# Fitting a nanobody to an ANR family regulator

A methionine in a loop near the start of the target chain sits among several side chains of the starting nanobody, some from its framework and some from its third binding loop, CDR3. The target is an ANR family transcriptional regulator from Pasteurellaceae, and the surrounding site includes a short strand and helices with both hydrophobic and charged residues.

Target sequence: MCKGRKMEMNYKELSGLAREVERAGDLSYAASVWHKAAGKAKKEANKQWAVRRAAFCERWCGRIEKEKNNDGAVVTTR

Starting nanobody: QLQLVESGGGLVQPGGSLRLSCEASGFPLSSYNTGWYRQAPGKQRELVAFIFRNGNTIYADSVKGRFTISRDNAKNTVYLQMNSLRPEDTAIYYCAAIEDDDYGLYAYWGKGTPVTVSS

Here is the predicted structure of the unmutated complex.
Amino acid sequence: MCKGRKMEMNYKELSGLAREVERAGDLSYAASVWHKAAGKAKKEANKQWAVRRAAFCERWCGRIEKEKNNDGAVVTTR
Amino acid sequence: QLQLVESGGGLVQPGGSLRLSCEASGFPLSSYNTGWYRQAPGKQRELVAFIFRNGNTIYADSVKGRFTISRDNAKNTVYLQMNSLRPEDTAIYYCAAIEDDDYGLYAYWGKGTPVTVSS
């Protein structure tokens, strides 16, 4: 680990972050981190897992954004 | 030049508490998603807790309810309050500041501060 220089994160560091971001509901950022985790995966199973989680986050992020655009005022009725 | 210096580690009994500090120099920590990872002997470095630029926080399941991350922008410092410590929390704790640019996701790492939880 080099002081004063940034280092690319490895699969374990990225997938751990992506998992917790996803669980916290920030699906846009979670998808971004899952994609980067997929690019760092050395095992095919890990790559496929990260790809599937990224796709899941993107699908639900788009739905959430669409619901916000459609239901902005309606959400406040609760 | 970005530098992160961790402090506050040590030897503590199970059930005890420690407060870790991560002081940054060369940049404001509030401009980065920042947090803590830890590495136990023979294991890969794992997420502990993160605080985002907007102040939102996330925690690994293994530490939820026991650890609290916070940030003091005036001191350019991120803290990890560790309560109810267990032997499985024994690790070197690393501060990380994450830079997400068009080309990748990168972290600046500190040198780490060792924490030993042992009776």
């Amino acid at each position: 680990m080099c002081k004063g220089r940034k280092m690319e994160m490895n699969y374990k560091e990225l997938s751990g972050l992506a998992r917790e971001v996803e669980r916290a509901g920030d699906l846009s950022y979670a998808a971004s981190v899952w994609h980067k985790a997929a690019g760092k995966a050395k095992k095919e199973a890990n790559k496929q897992w990260a790809v599937r989680r990224a796709a899941f986050c993107e699908r639900w992020c788009g739905r959430i954004e669409k619901e916000k655009n459609n239901d902005g005022a309606v959400v406040t009725t609760r | 030049q970005l530098q992160l210096v961790e402090s506050g580690g040590g030897l503590v009994q199970p059930g005890g508490s420690l407060r870790l500090s991560c002081e940054a120099s060369g940049f404001p920590l509030s401009s980065y998603n920042t947090g803590w990872y830890r590495q136990a002997p023979g294991k890969q470095r794992e997420l502990v807790a993160f605080i985002f630029r907007n102040g939102n926080t996330i925690y690994a399941d293994s530490v939820k309810g026991r650890f609290t991350i916070s940030r003091d922008n005036a001191k350019n410092t991120v803290y990890l309050q560790m309560n109810s410590l267990r032997p499985e929390d024994t690790a070197i704790y690393y501060c990380a500041a994450i830079e997400d640019d068009d080309y990748g996701l990168y972290a600046y790492w500190g040198k780490g501060t060792p924490v030993t939880v042992s009776s």

All structures and binding changes here come from computer prediction, with nothing measured at the bench. Residues are numbered sequentially along each chain, without an antibody numbering scheme.

## 1. Ala107Trp

Q: What does Ala107Trp do in CDR3?

A: It is predicted to be severely damaging. Ala107 forms a backbone hydrogen bond with target Met7 and rests against target Met9. With tryptophan, no reliable binding pose emerges, suggesting too little room for its rings.

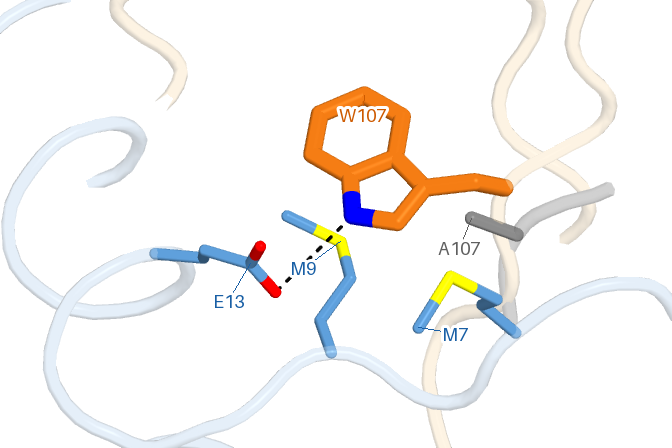
Ala107Trp, with the old side chain in gray, the new one in orange, and target Met7, Met9 and Glu13 in blue. Dashes in these pictures mark polar contacts in a single prediction; the discussion ignores those that don't recur across predictions.

## 2. Ile98Leu

Q: How does Ile98Leu, also in CDR3, fare?

A: Predicted affinity is higher, making this the best design so far. Both isomers touch target Met9, while binder Leu105 loses contact with target Lys36. Leucine's branching may fit the methionine better, though the contacts alone don't explain the gain.

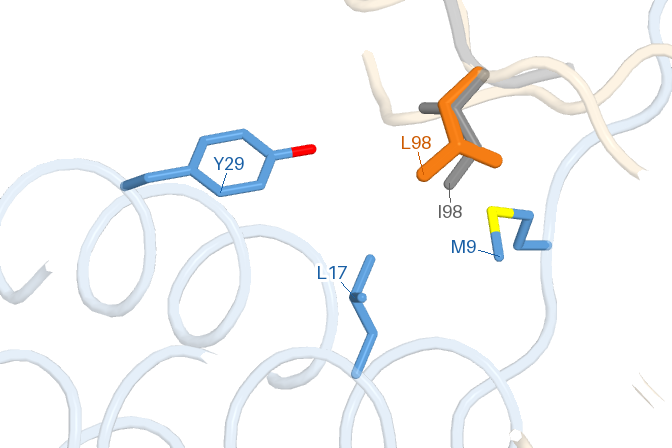
Ile98Leu beside target Met9, Leu17 and Tyr29.

## 3. Leu105Ile

Q: What about Leu105Ile, further along CDR3?

A: It is predicted to be neutral and is not kept. Isoleucine preserves the contacts with target Met9, Leu14 and Val33 and adds Lys36. Other shifts may offset this: binder Asp100 gains target Tyr29 but loses its salt bridge to Lys36.

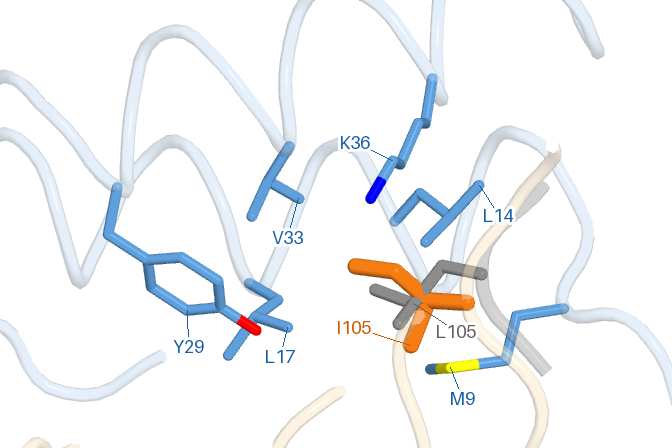
Leu105Ile among target Met9, Leu14, Val33 and Lys36.

## 4. Tyr108Arg

Q: What follows from Tyr108Arg at the end of CDR3?

A: Predicted affinity is about the same, so tyrosine stays. Its ring lies along target Gly4, Arg5 and Lys6. Arginine still touches Lys6 and hydrogen-bonds to the Gly4 backbone, apparently an even trade.

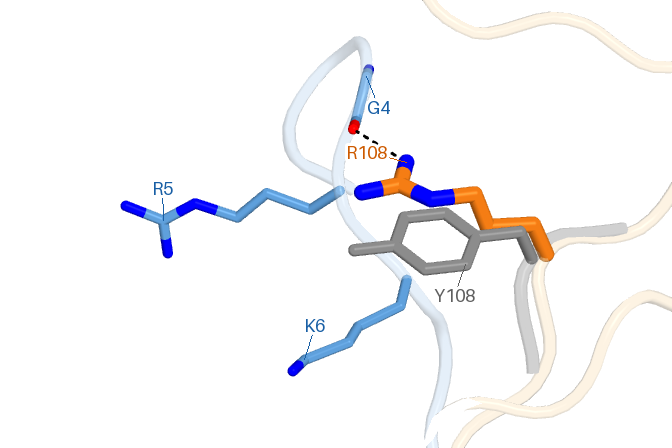
Tyr108Arg alongside target Gly4, Arg5 and Lys6.

## 5. Gly104Thr

Q: How does CDR3 respond to Gly104Thr?

A: The mutation is predicted to stabilize the complex and is carried forward. Glycine only grazes target Lys36, whereas threonine bonds to it through the backbone and leans on target Glu8. The added side chain may also make the loop less flexible.

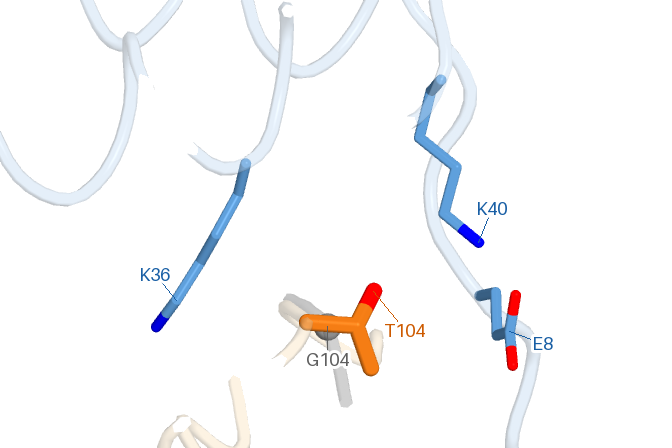
Gly104Thr with target Glu8, Lys36 and Lys40.

## 6. Pro28Thr and Leu105Ile

Q: What happens when Pro28Thr in CDR1 accompanies Leu105Ile?

A: The pair is predicted to be beneficial, and both join the best design so far. Binder position 28 has no lasting target contact either way. Ile105 retains target Met9 and Leu14 and adds Val33 and Lys36, which leucine misses in this background. That broader packing may help, but Leu105Ile alone is neutral in candidate 3, so neither mutation can claim the credit.

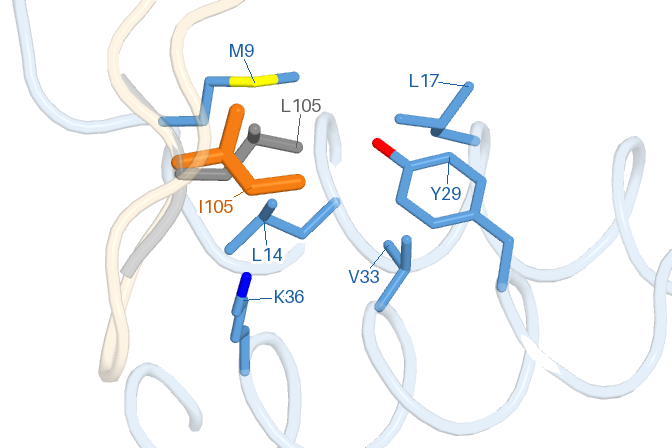
Leu105Ile with target Met9, Leu14, Val33 and Lys36.

## 7. Phe52Asn and Tyr108Phe

Q: How do Phe52Asn in CDR2 and Tyr108Phe fare together?

A: They are predicted to be tolerated, but are not adopted. Asparagine gives up Phe52's contacts with target Val21 and Tyr29, while Phe108 extends from target Lys6 to Gly4 and Arg5. Binder Tyr37 loses its contacts, but binder Ile58 picks up Val21 and binder Asn33 bonds to Tyr29. The gains and losses may cancel.

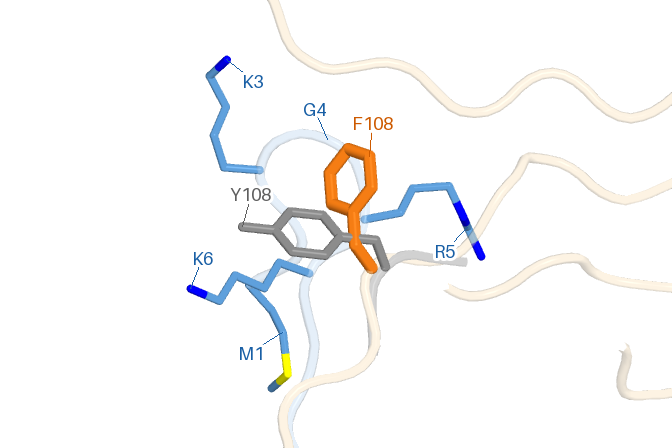
Tyr108Phe near target Gly4, Arg5 and Lys6.

## 8. Tyr106Phe

Q: What is the effect of Tyr106Phe in CDR3?

A: Predicted affinity barely moves, and tyrosine remains. Phenylalanine keeps target Lys6 and Glu8 but loses Met7, so the hydroxyl appears dispensable.

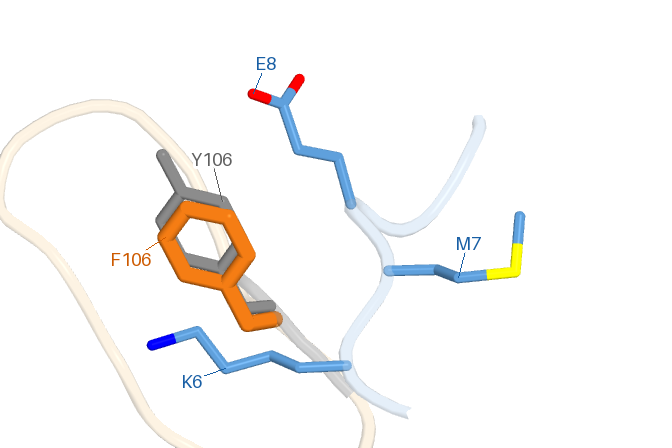
Tyr106Phe beside target Lys6, Met7 and Glu8.

## 9. Asp100Ile

Q: What comes of Asp100Ile in CDR3?

A: It is predicted to be strongly deleterious. Aspartate touches and hydrogen-bonds to target Tyr29 and forms a salt bridge with target Lys36. Isoleucine merely rests against the lysine, and losing both polar interactions probably explains the drop.

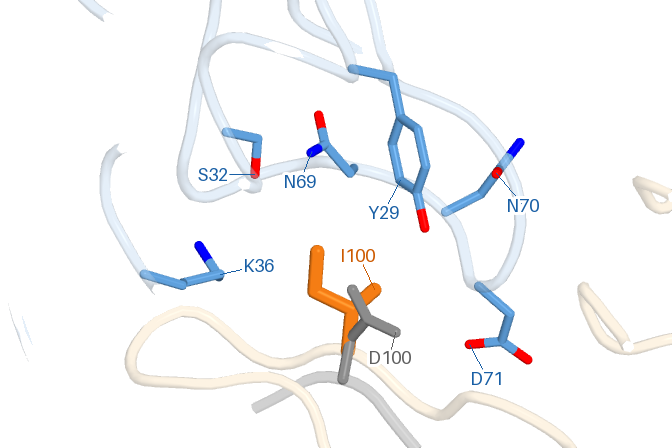
Asp100Ile with target Tyr29, Ser32 and Lys36.

## 10. Phe52Ile

Q: How does Phe52Ile in CDR2 compare?

A: Predicted affinity is lower. Isoleucine keeps target Tyr29 but loses Val21. In the framework, binder Tyr37 loses contacts and binder Asp61 loses its salt bridge to target Arg19. Since asparagine here is tolerated alongside Tyr108Phe, the missing ring is probably not the whole explanation.

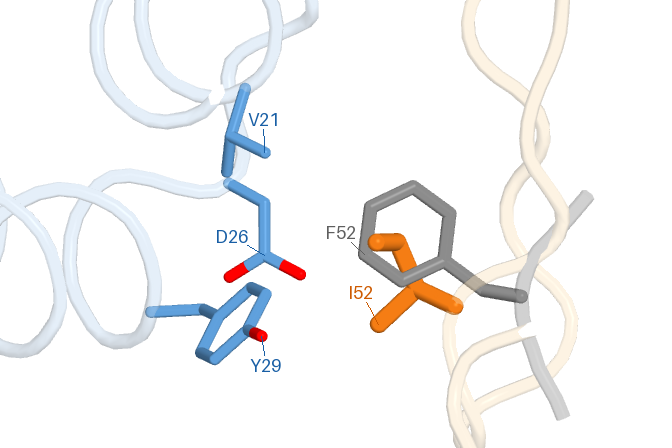
Phe52Ile near target Val21, Asp26 and Tyr29.

## 11. Tyr108His

Q: What does Tyr108His change?

A: It is predicted to be neutral and is left behind. Either ring lies against target Lys6, suggesting that the smaller one suffices.

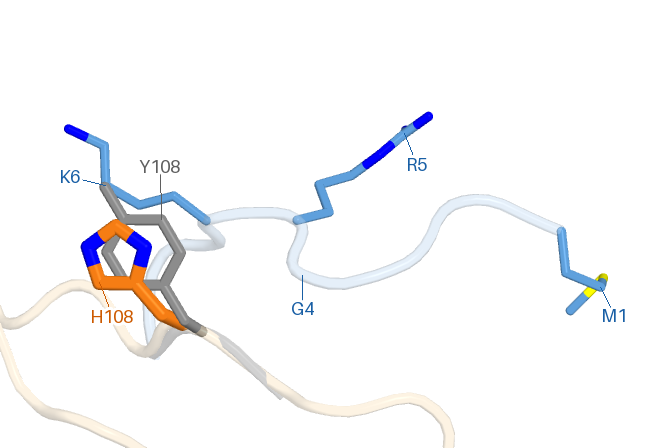
Tyr108His with target Gly4, Arg5 and Lys6.

## 12. Asp100Gly

Q: Where does Asp100Gly lead?

A: It is predicted to destabilize the complex greatly. Glycine loses the interactions with target Tyr29 and Lys36 and makes no stable replacement. With both a bulky and a tiny substitute faring badly, the missing carboxylate is the likely cause.

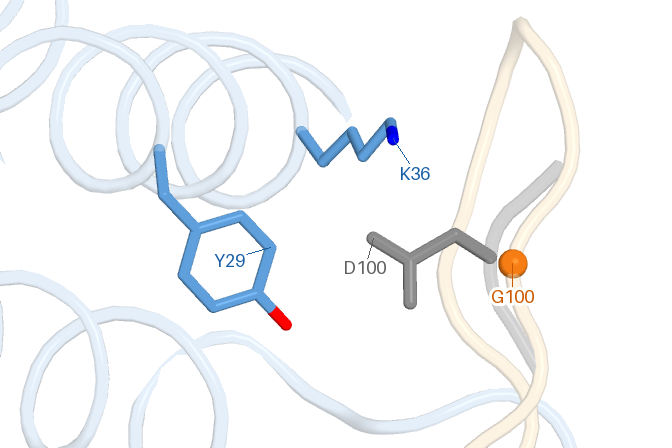
Asp100Gly beside target Tyr29 and Lys36.

## 13. Asn33Arg

Q: How does Asn33Arg in CDR1 perform?

A: Predicted affinity is essentially unchanged, so asparagine stays. Where asparagine only brushes target Tyr29, arginine packs against it, hydrogen-bonds to it and adds a salt bridge to target Asp71. The contacts don't explain why this brings no gain.

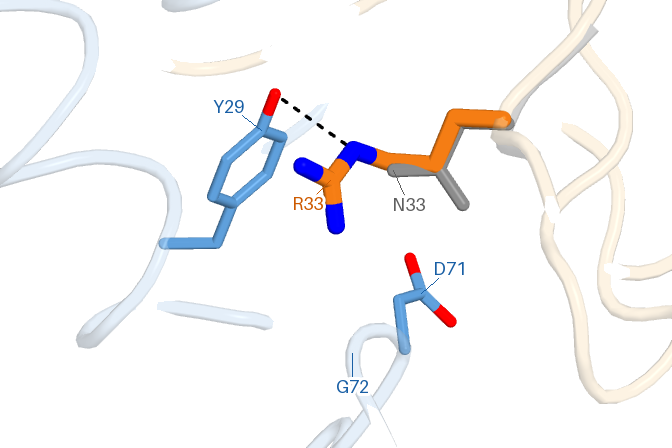
Asn33Arg, with the old binder overlaid on the new pose, near target Tyr29, Asp71 and Gly72.

## 14. Asp100Thr and Tyr108Lys

Q: What results from combining Asp100Thr with Tyr108Lys?

A: This candidate is predicted to be damaging. Thr100 touches target Lys36 but lacks the salt bridge and the bond to target Tyr29. Lys108 only skims target Arg5 and Lys6, which share its charge. Losing aspartate fits the earlier results, though either mutation could contribute.

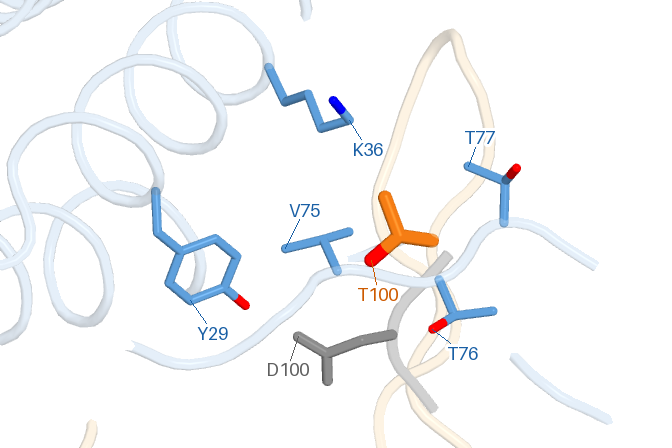
Asp100Thr with target Tyr29 and Lys36.

## 15. Glu99Gln

Q: What happens with Glu99Gln in CDR3?

A: It is predicted to be tolerated, and the best design so far stands. A salt bridge to target Lys6 becomes a hydrogen bond, so an uncharged polar partner seems adequate.

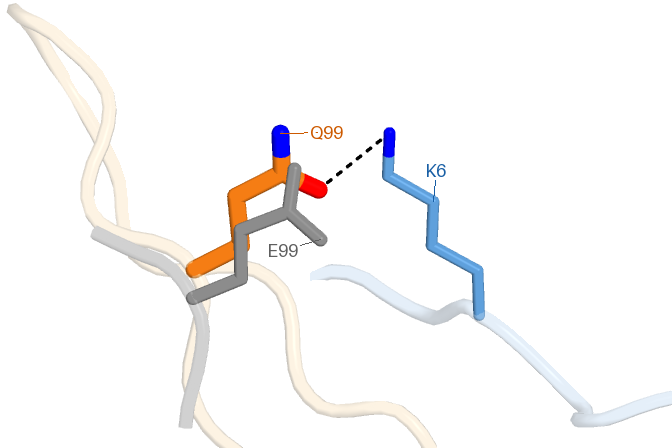
Glu99Gln next to target Lys6.

## 16. Thr104Gly

Q: What does the reversal Thr104Gly do?

A: It is predicted to be deleterious, so threonine stays. Packing against target Glu8 fades, binder Asp100 loses its salt bridge to target Lys36, and binder Leu47 leaves target Leu17. As in candidate 5, threonine may offer both direct contact and a steadier loop.

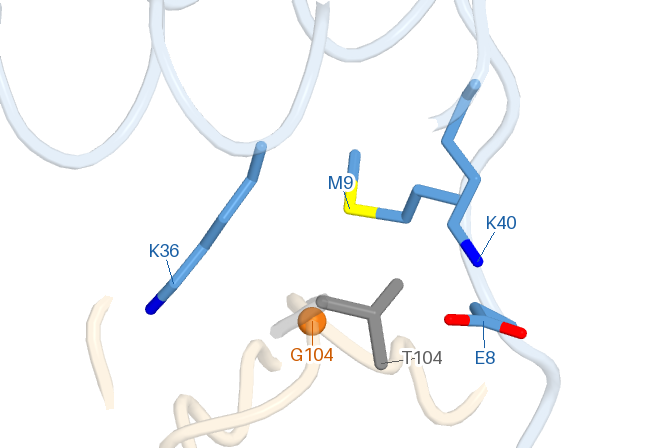
Thr104Gly near target Glu8, Met9, Lys36 and Lys40.

## The final design

The best design overall is candidate 6, carrying Pro28Thr, Ile98Leu, Gly104Thr and Leu105Ile. Its interface is confidently modelled, and its predicted affinity is much higher than that of the starting nanobody.

Final sequence: QLQLVESGGGLVQPGGSLRLSCEASGFTLSSYNTGWYRQAPGKQRELVAFIFRNGNTIYADSVKGRFTISRDNAKNTVYLQMNSLRPEDTAIYYCAALEDDDYTIYAYWGKGTPVTVSS

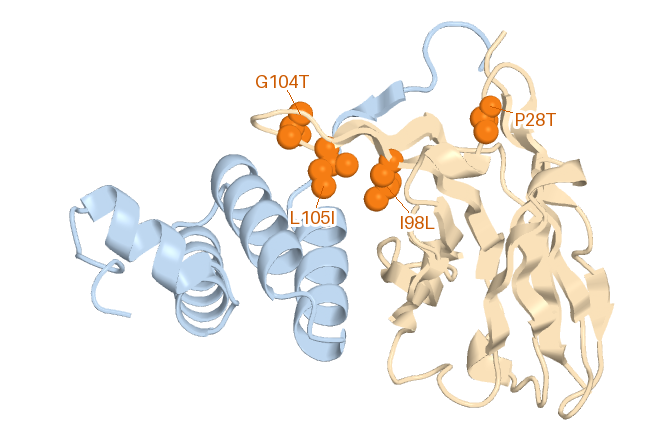
The final complex, with the target in pale blue, the binder in pale orange and the mutated side chains as orange spheres.

## What this target wants from a binder

The predictions favor a CDR3 that pairs its backbone with target Met7 and Met9 and surrounds Met9 with aliphatic side chains: binder Leu98, Ile105 and a small Ala107. They also favor aspartate at binder position 100, linking target Tyr29 and Lys36, and threonine over glycine at 104, against target Glu8.

Outside CDR3, binder Phe52 covers target Val21 and Tyr29. Framework residues Tyr37, Arg45 and Trp109 gather around target Glu13, and binder Asp61 pairs with target Arg19 and Arg23, although no candidate mutates these framework positions.

Binder positions 33, 99, 106 and 108 appear more forgiving, and extra contacts there need not raise predicted affinity. The predictions argue against great bulk at 107, isoleucine at 52, glycine at 104 and removing the carboxylate at 100.